The surface that this nanobody covers on a PEGA domain-containing protein from Gammaproteobacteria is made of short strand segments and their adjoining loops, with hydrophobic side chains lying among charged and polar ones. Everything said here about structure and binding comes from computed models, not from measurement.

Target sequence: MPIYAIVEDDGTISRVHSTPDLYVEASPDVTDATHYYDRDSREIREKLPAEVSASVDGLTITLVGVPVGALVDIRGHRQQAESDTLTVEVDAPGQYDIRVHGVPRYLDAALTVEV

Starting nanobody sequence: QVQLVESGGGLVQPGGSLRLSCAASGSLFEYDTMGWYRQAPGKQRELVAHITDSGSTKYADSVKGRFTISRDNAKNTVYLQMNSLKPEDTAVYYCNEEPQKIRFVGADYEDPEDSWGQGTQVTVSS

Modelled complex:
């Protein structure tokens, strides 16, 4: 019996959707965490790894390799990246967990940064 | 939305003790500086004590040696142990949460404002 992925306008796969949208036949191993719909190829594809890295100078964290348009979360603060580089200034030393997400083509990335 | 709820206030004789509690509802408690302030009638609100995320503390001179601030991050709660109470400690005591400052360089980003509780009355009378 076929399983269907519900695809949103941005390529995100949703298992439950309150409005009619695109329905695409999918294998049972497809999830919204691991796959996206590629409208150019008209296929469900595996998400790509985001190659995000961080460097620290004093109280400044610099992220590179950020997917453009991604959301960057740090200690309850959120910013959308307008380029592949994002600079964050914090006010205290510590261990900072950073999440990069929200671009359907890419897997979520998580970093732990010592400042 | 952060909410702060104080408890433990009341009427006590000079030399007595009270323990104030402040429960925070929110996901950011462990990174914030938590504090206690007090305001007596006709006076400005003043710092009593604060405790940083790393556990560093600061006290007003008038309460040093008598009051102890502590925090329990597992319960999202900050405490103020008040010993050797004096009539001049009579005030409404307010819990404060000062959010950590984080700046995204080049972005139009504003730091969050402090959060405050509704206050709990402490009365020390002979």

Residues are numbered sequentially along each chain, not by an antibody scheme. In the starting model, binder residues 101 to 105 of CDR3 run alongside the target's T87 to D91, joined by backbone hydrogen bonds, while the binder's L28 and Y31 in CDR1 rest against the target's R75. All mutations are in the binder, and each variant is built on and compared with the best design so far.

If I102F/R103D/F104P is applied, predicted binding falls sharply, and no reliable pose emerges. Originally, I102 and F104 cover the target's I74 and H77, and R103 forms a salt bridge with its E89. Aspartate may repel E89 and proline may disrupt the backbone pairing, but the effects cannot be separated.

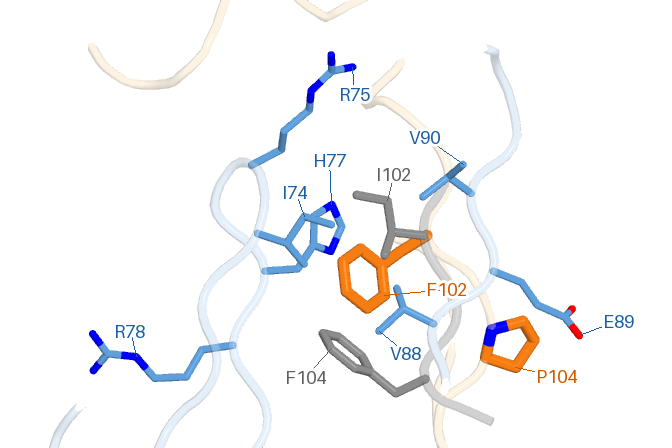
I102F and F104P laid onto the earlier pose near the target's I74, H77 and V88, with old side chains gray, new ones orange and target residues blue. Only one of the repeated predictions is pictured each time, with dashes for its possible hydrogen bonds; the description keeps to bonds found in a majority of the models.

With Y109L/P112N, the modelled interaction is essentially undisturbed. Both CDR3 residues originally lean on the target's H77, the tyrosine adding a hydrogen bond. Leucine finds no lasting contact and asparagine only grazes H77, so those contacts seem dispensable in this setting. The starting design is retained.

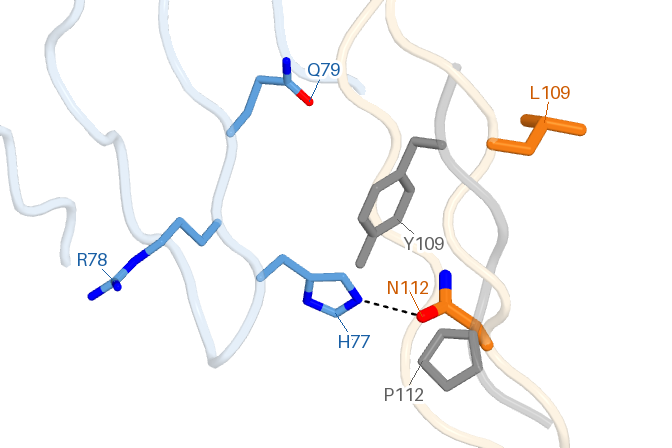
Y109L and P112N near the target's H77, R78 and Q79.

The predicted grip of the G55D/V105P variant neither tightens nor loosens. Position 55 in CDR2 stays clear of the target. Proline, lacking an amide hydrogen, gives up valine's backbone bond to the target's T87 but still lies against T87 and E89. The binder's R103 also loses its salt bridge, with no evident net cost.

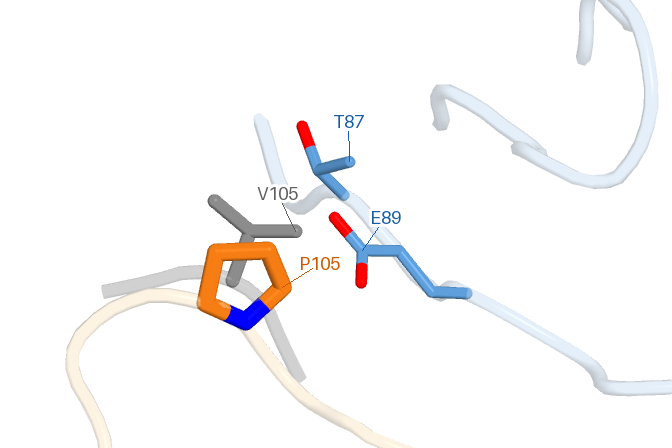
V105P beside the target's T87 and E89.

If D53Y/I102Q is applied, binding is expected to drop steeply. D53 in CDR2 only brushes the target's R75, whereas I102 sits against its I74 and H77. No dependable pose remains; a polar amide at that hydrophobic contact is a plausible cause, though the bulky tyrosine may contribute.

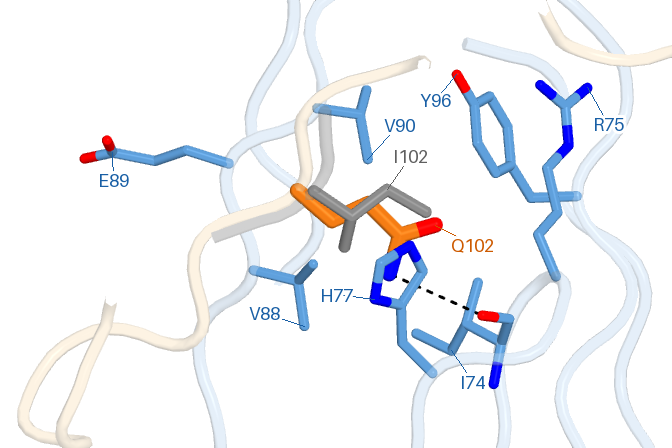
I102Q among the target's I74, H77, V88 and V90.

Due to Y31V/Q100F, the computed interaction is severely undermined, leaving no convincing pose. Valine offers the target's R75 less surface than tyrosine, and phenylalanine cannot reproduce the side-chain hydrogen bonding of Q100, which links the target's R75, D91 and Y96. Either loss could matter.

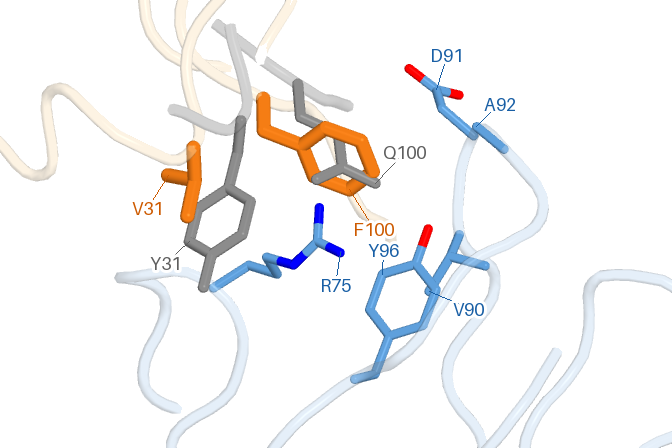
Q100F and Y31V near the target's R75, D91 and Y96.

The grip of the Y31L/R103I/P112V variant is predicted to loosen. L31 still meets the target's R75. I103 keeps the backbone bond to E89 but loses the side-chain contact and salt bridge, and V112 leaves H77. Similar losses were tolerated separately, so their accumulation may be responsible.

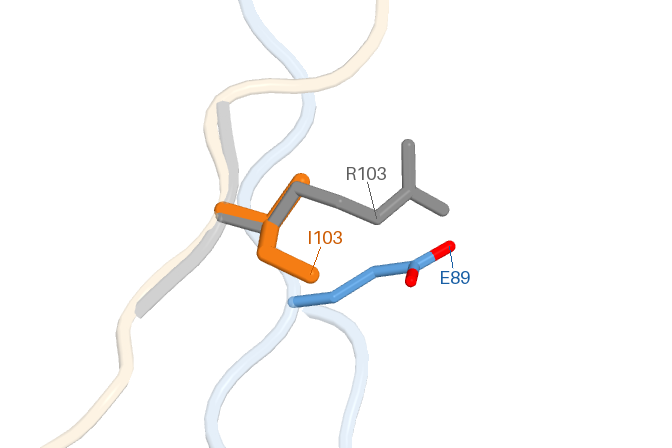
R103I beside the target's E89.

If V105R is applied, predicted binding stays flat. Arginine preserves the backbone bond to the target's T87 and forms a salt bridge with E89, while the binder's R103 loses its own. The acid apparently just changes partners, and the mutation is not kept.

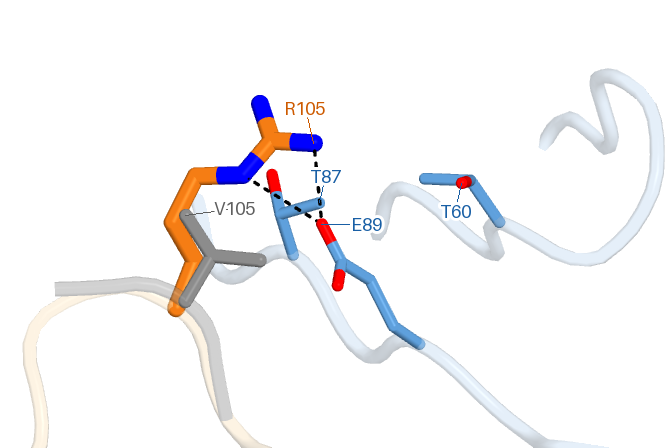
V105R beside the target's T87 and E89.

With K101Y/I102N, the modelled interaction is badly undermined, and no trustworthy pose is found. K101 holds the target's D91 through backbone bonds, which tyrosine could in principle retain. Suspicion falls more on the small, polar asparagine facing the target's I74, although it is not tested alone.

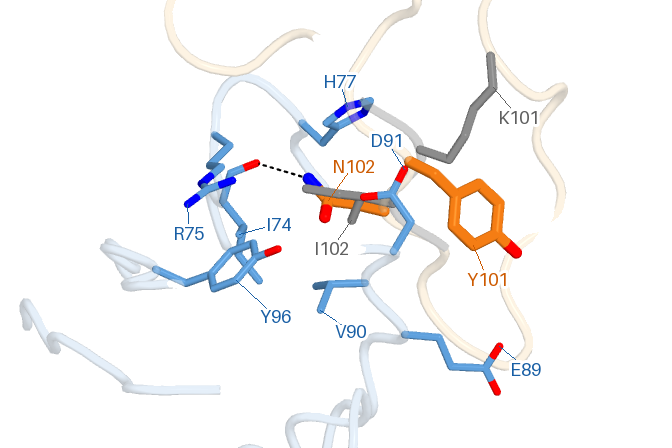
I102N and K101Y near the target's I74, H77 and D91.

The predicted grip of the I102Y variant loosens drastically. Isoleucine's contacts with the target's I74 and H77 give way to no credible pose, and here a single mutation is responsible. One possible explanation is that the hydroxyl would be buried among hydrophobic residues without a hydrogen-bonding partner.

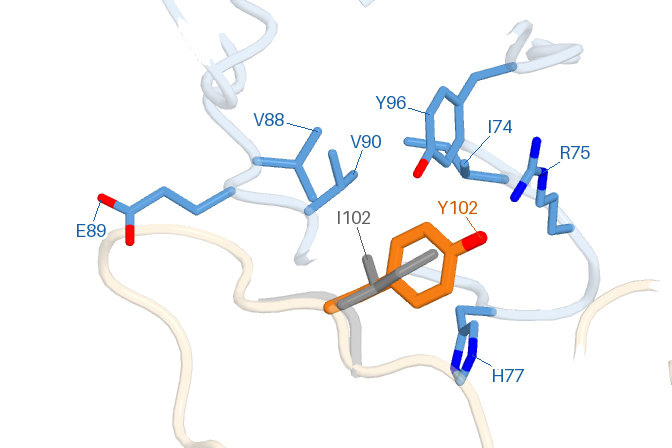
I102Y among the target's I74, H77, V88, V90 and Y96.

If D53T/Q100M/Y109L is applied, computed binding goes down and the pose becomes uncertain. D53 makes little contact, and Y109L was tolerated in an earlier combination. This points tentatively to methionine, which lacks the amide that Q100 offers the target's R75, D91 and Y96.

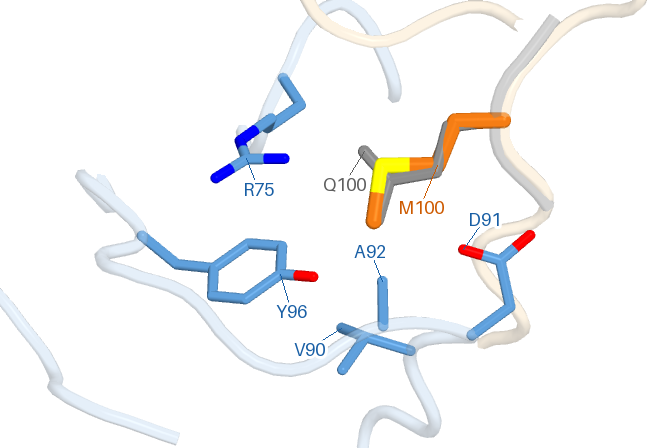
Q100M near the target's R75, D91 and Y96.

Due to I102F/D111S, the predicted interaction is reinforced. Phenylalanine keeps isoleucine's contacts with the target's I74 and H77 and also reaches V88, V90 and Y96, while the binder's F104 withdraws from I74 and R78. S111, replacing an aspartate with no lasting contact, merely skims H77. Fuller hydrophobic packing is the likely gain, though the mutations arrive together. This becomes the best design so far, and suggests that the earlier I102F variant suffered from its companion mutations.

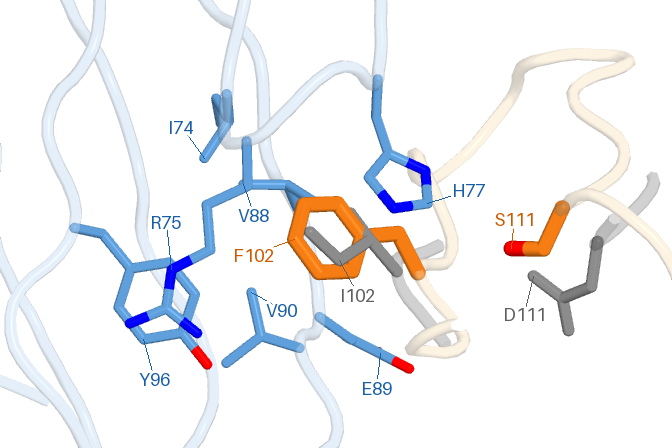
I102F and D111S near the target's I74, H77, V88, V90 and Y96.

The modelled grip of the Y31F/F102I/R103Y variant is about unchanged. F31 still rests on the target's R75, isoleucine lets go of V88 and Y96, and Y103 keeps the backbone bond to E89 without the salt bridge. New contacts from the binder's Q100 and F104 may compensate. The variant is not adopted.

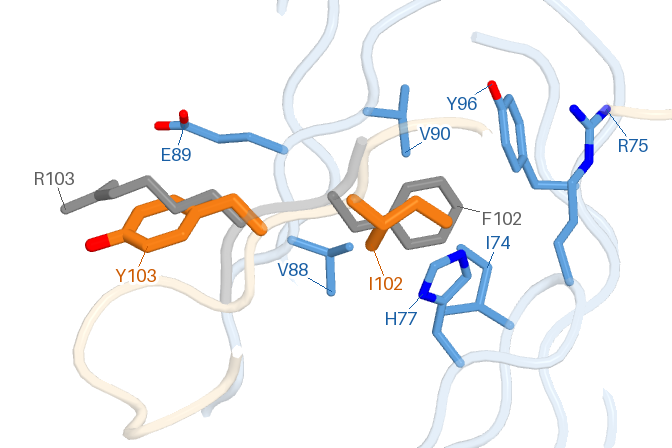
F102I and R103Y near the target's V88, E89 and Y96.

If K101R/F102L/F104D is applied, predicted binding drops heavily, with no reliable pose. Arginine conserves the charge beside the target's D91, but both phenylalanines disappear. Aspartate seems especially ill suited to replace F104 against the target's hydrophobic L86 and V88, although its share is not isolated.

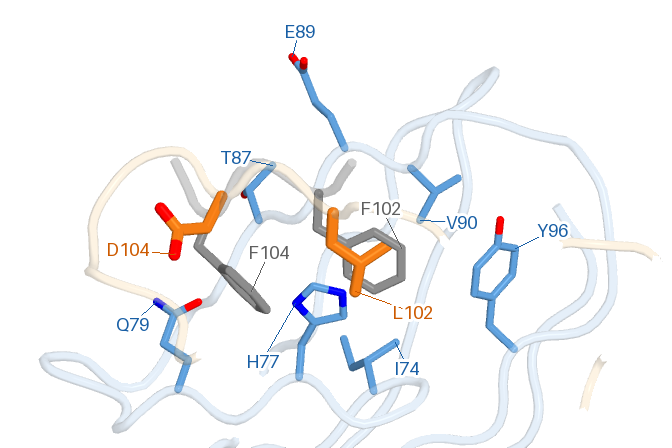
F102L and F104D near the target's I74, H77, Q79 and V90.

With Y31F/E98K/A107P, the computed interaction is strengthened. F31 stays on the target's R75, and position 98 makes no steady contact before or after. Where A107 simply touched Q79, proline makes a backbone hydrogen bond to it and meets E82. The binder's E110 also pairs its backbone with the target's R78. Proline may stiffen CDR3 in a useful shape, but credit belongs to the set, which is carried forward.

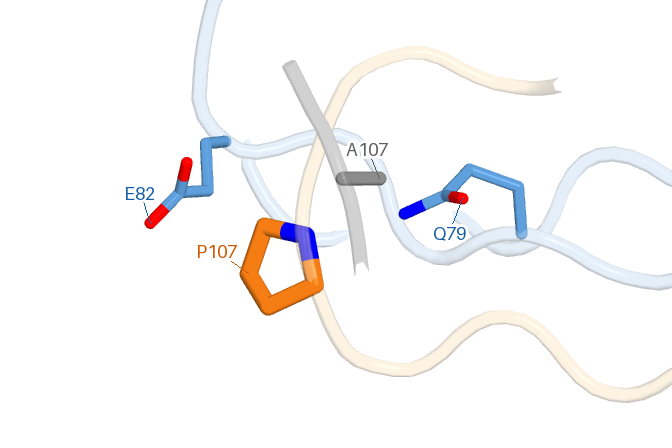
A107P beside the target's Q79 and E82.

The grip of the F102I variant is predicted to loosen. Isoleucine retains the target's I74, H77 and V90 but not V88 or Y96, and the binder's F104 returning to I74 does not make up the difference. This isolated reversal supports keeping phenylalanine, presumably because it fills the site better.

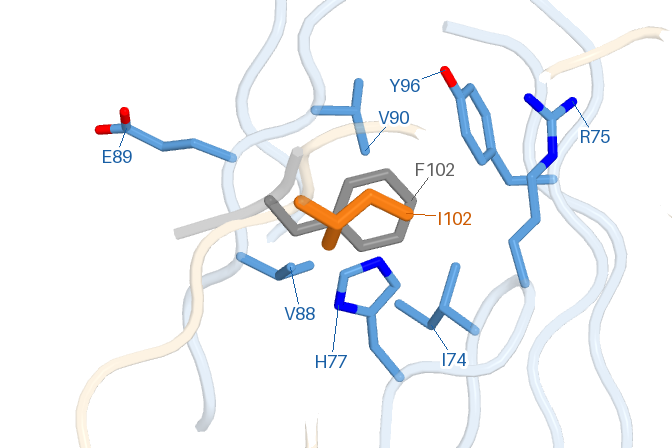
F102I among the target's I74, V88, V90 and Y96.

If Y109L is applied alone, modelled binding goes down. Leucine abandons tyrosine's hydrogen bond and contact with the target's H77, settling along R78, Q79 and Q80 with a backbone bond to R78. The link to H77 seems more valuable here than when it was lost alongside P112N, so tyrosine stays.

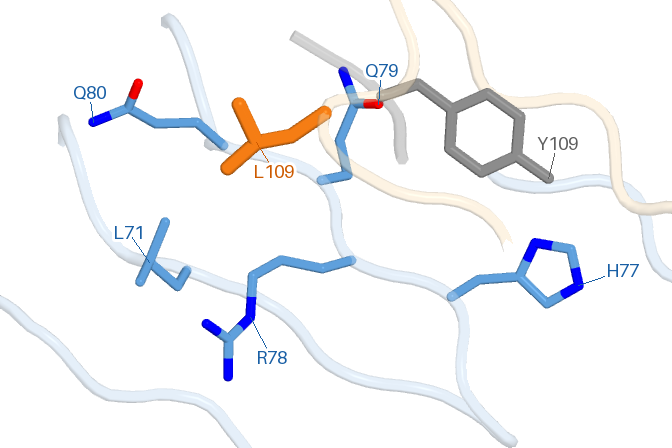
Y109L near the target's H77, R78, Q79 and Q80.

Due to L28N/D108T/P112E, the predicted interaction is greatly weakened, and no convincing pose survives. L28 had rested on the target's R75 and P112 on G76 and H77, while D108 made only glancing contact. Replacing those nonpolar residues with polar ones may remove support at the edge of the interface.

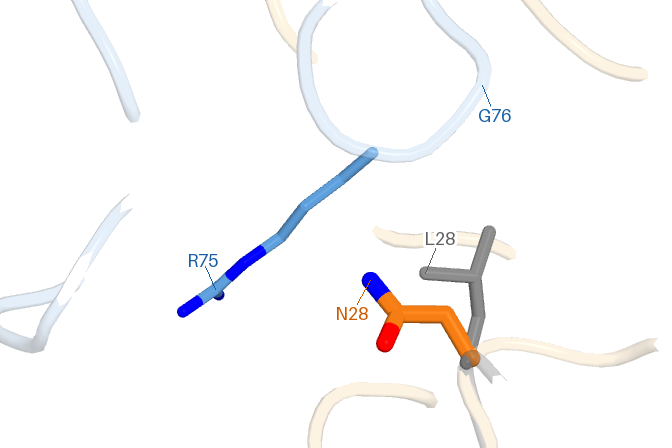
L28N laid onto the earlier pose beside the target's R75 and G76.

The computed grip of the D53G variant tightens, and the mutation is kept. Aspartate only brushed the target's A92, and glycine makes no lasting contact, so the contacts do not explain the gain. Removing a negative charge near the target's D91 is one possibility.

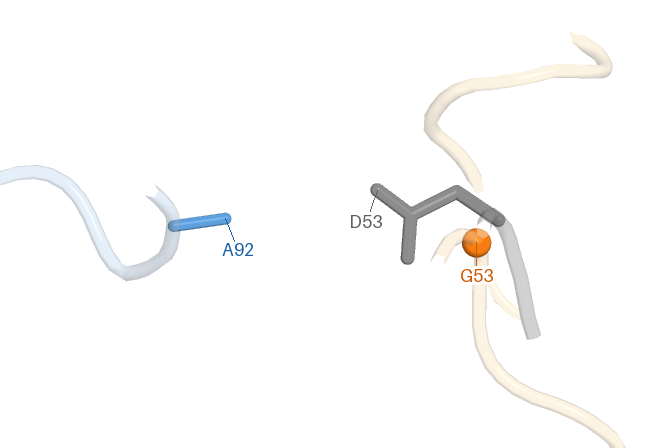
D53G near the target's A92.

The best design overall carries Y31F/D53G/E98K/I102F/A107P/D111S. It is predicted to bind far better than the starting nanobody, although its modelled interface is only moderately confident.

Final sequence: QVQLVESGGGLVQPGGSLRLSCAASGSLFEFDTMGWYRQAPGKQRELVAHITGSGSTKYADSVKGRFTISRDNAKNTVYLQMNSLKPEDTAVYYCNEKPQKFRFVGPDYESPEDSWGQGTQVTVSS

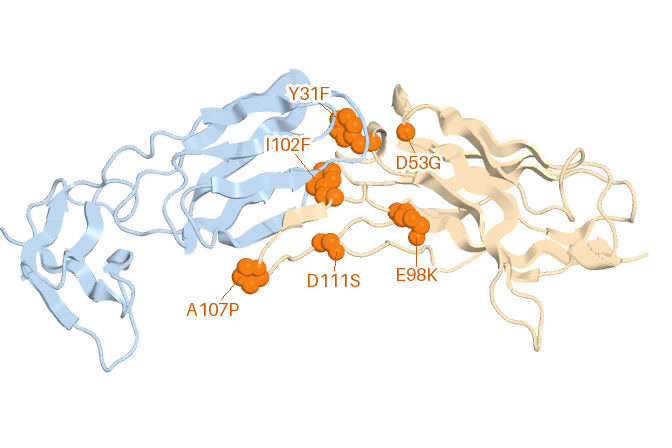
The final complex, with the target pale blue, the binder pale orange and side chains that differ from the start as orange spheres.

The predictions favor a CDR3 that bonds through its backbone to the target's E89 and D91 while covering the neighbouring hydrophobic residues. Binder position 102 does best with phenylalanine against the target's I74, H77, V88, V90 and Y96; isoleucine is weaker, and tyrosine is very unfavorable. Beside it, the models favor keeping F104 over the target's L86 and V88, and Q100 as a hydrogen-bonding partner for R75, D91 and Y96. They also favor tyrosine at binder position 109 against the target's H77 and, less certainly, proline at 107 and 112 and nonpolar residues at 28 and 31 against R75. Glycine is preferred to aspartate at 53, position 105 is permissive, and the salt bridge from 103 appears optional. Polar replacements at 102, nonpolar ones at 100, and proline or aspartate at 104 are best avoided, bearing in mind that most were tried only in combination.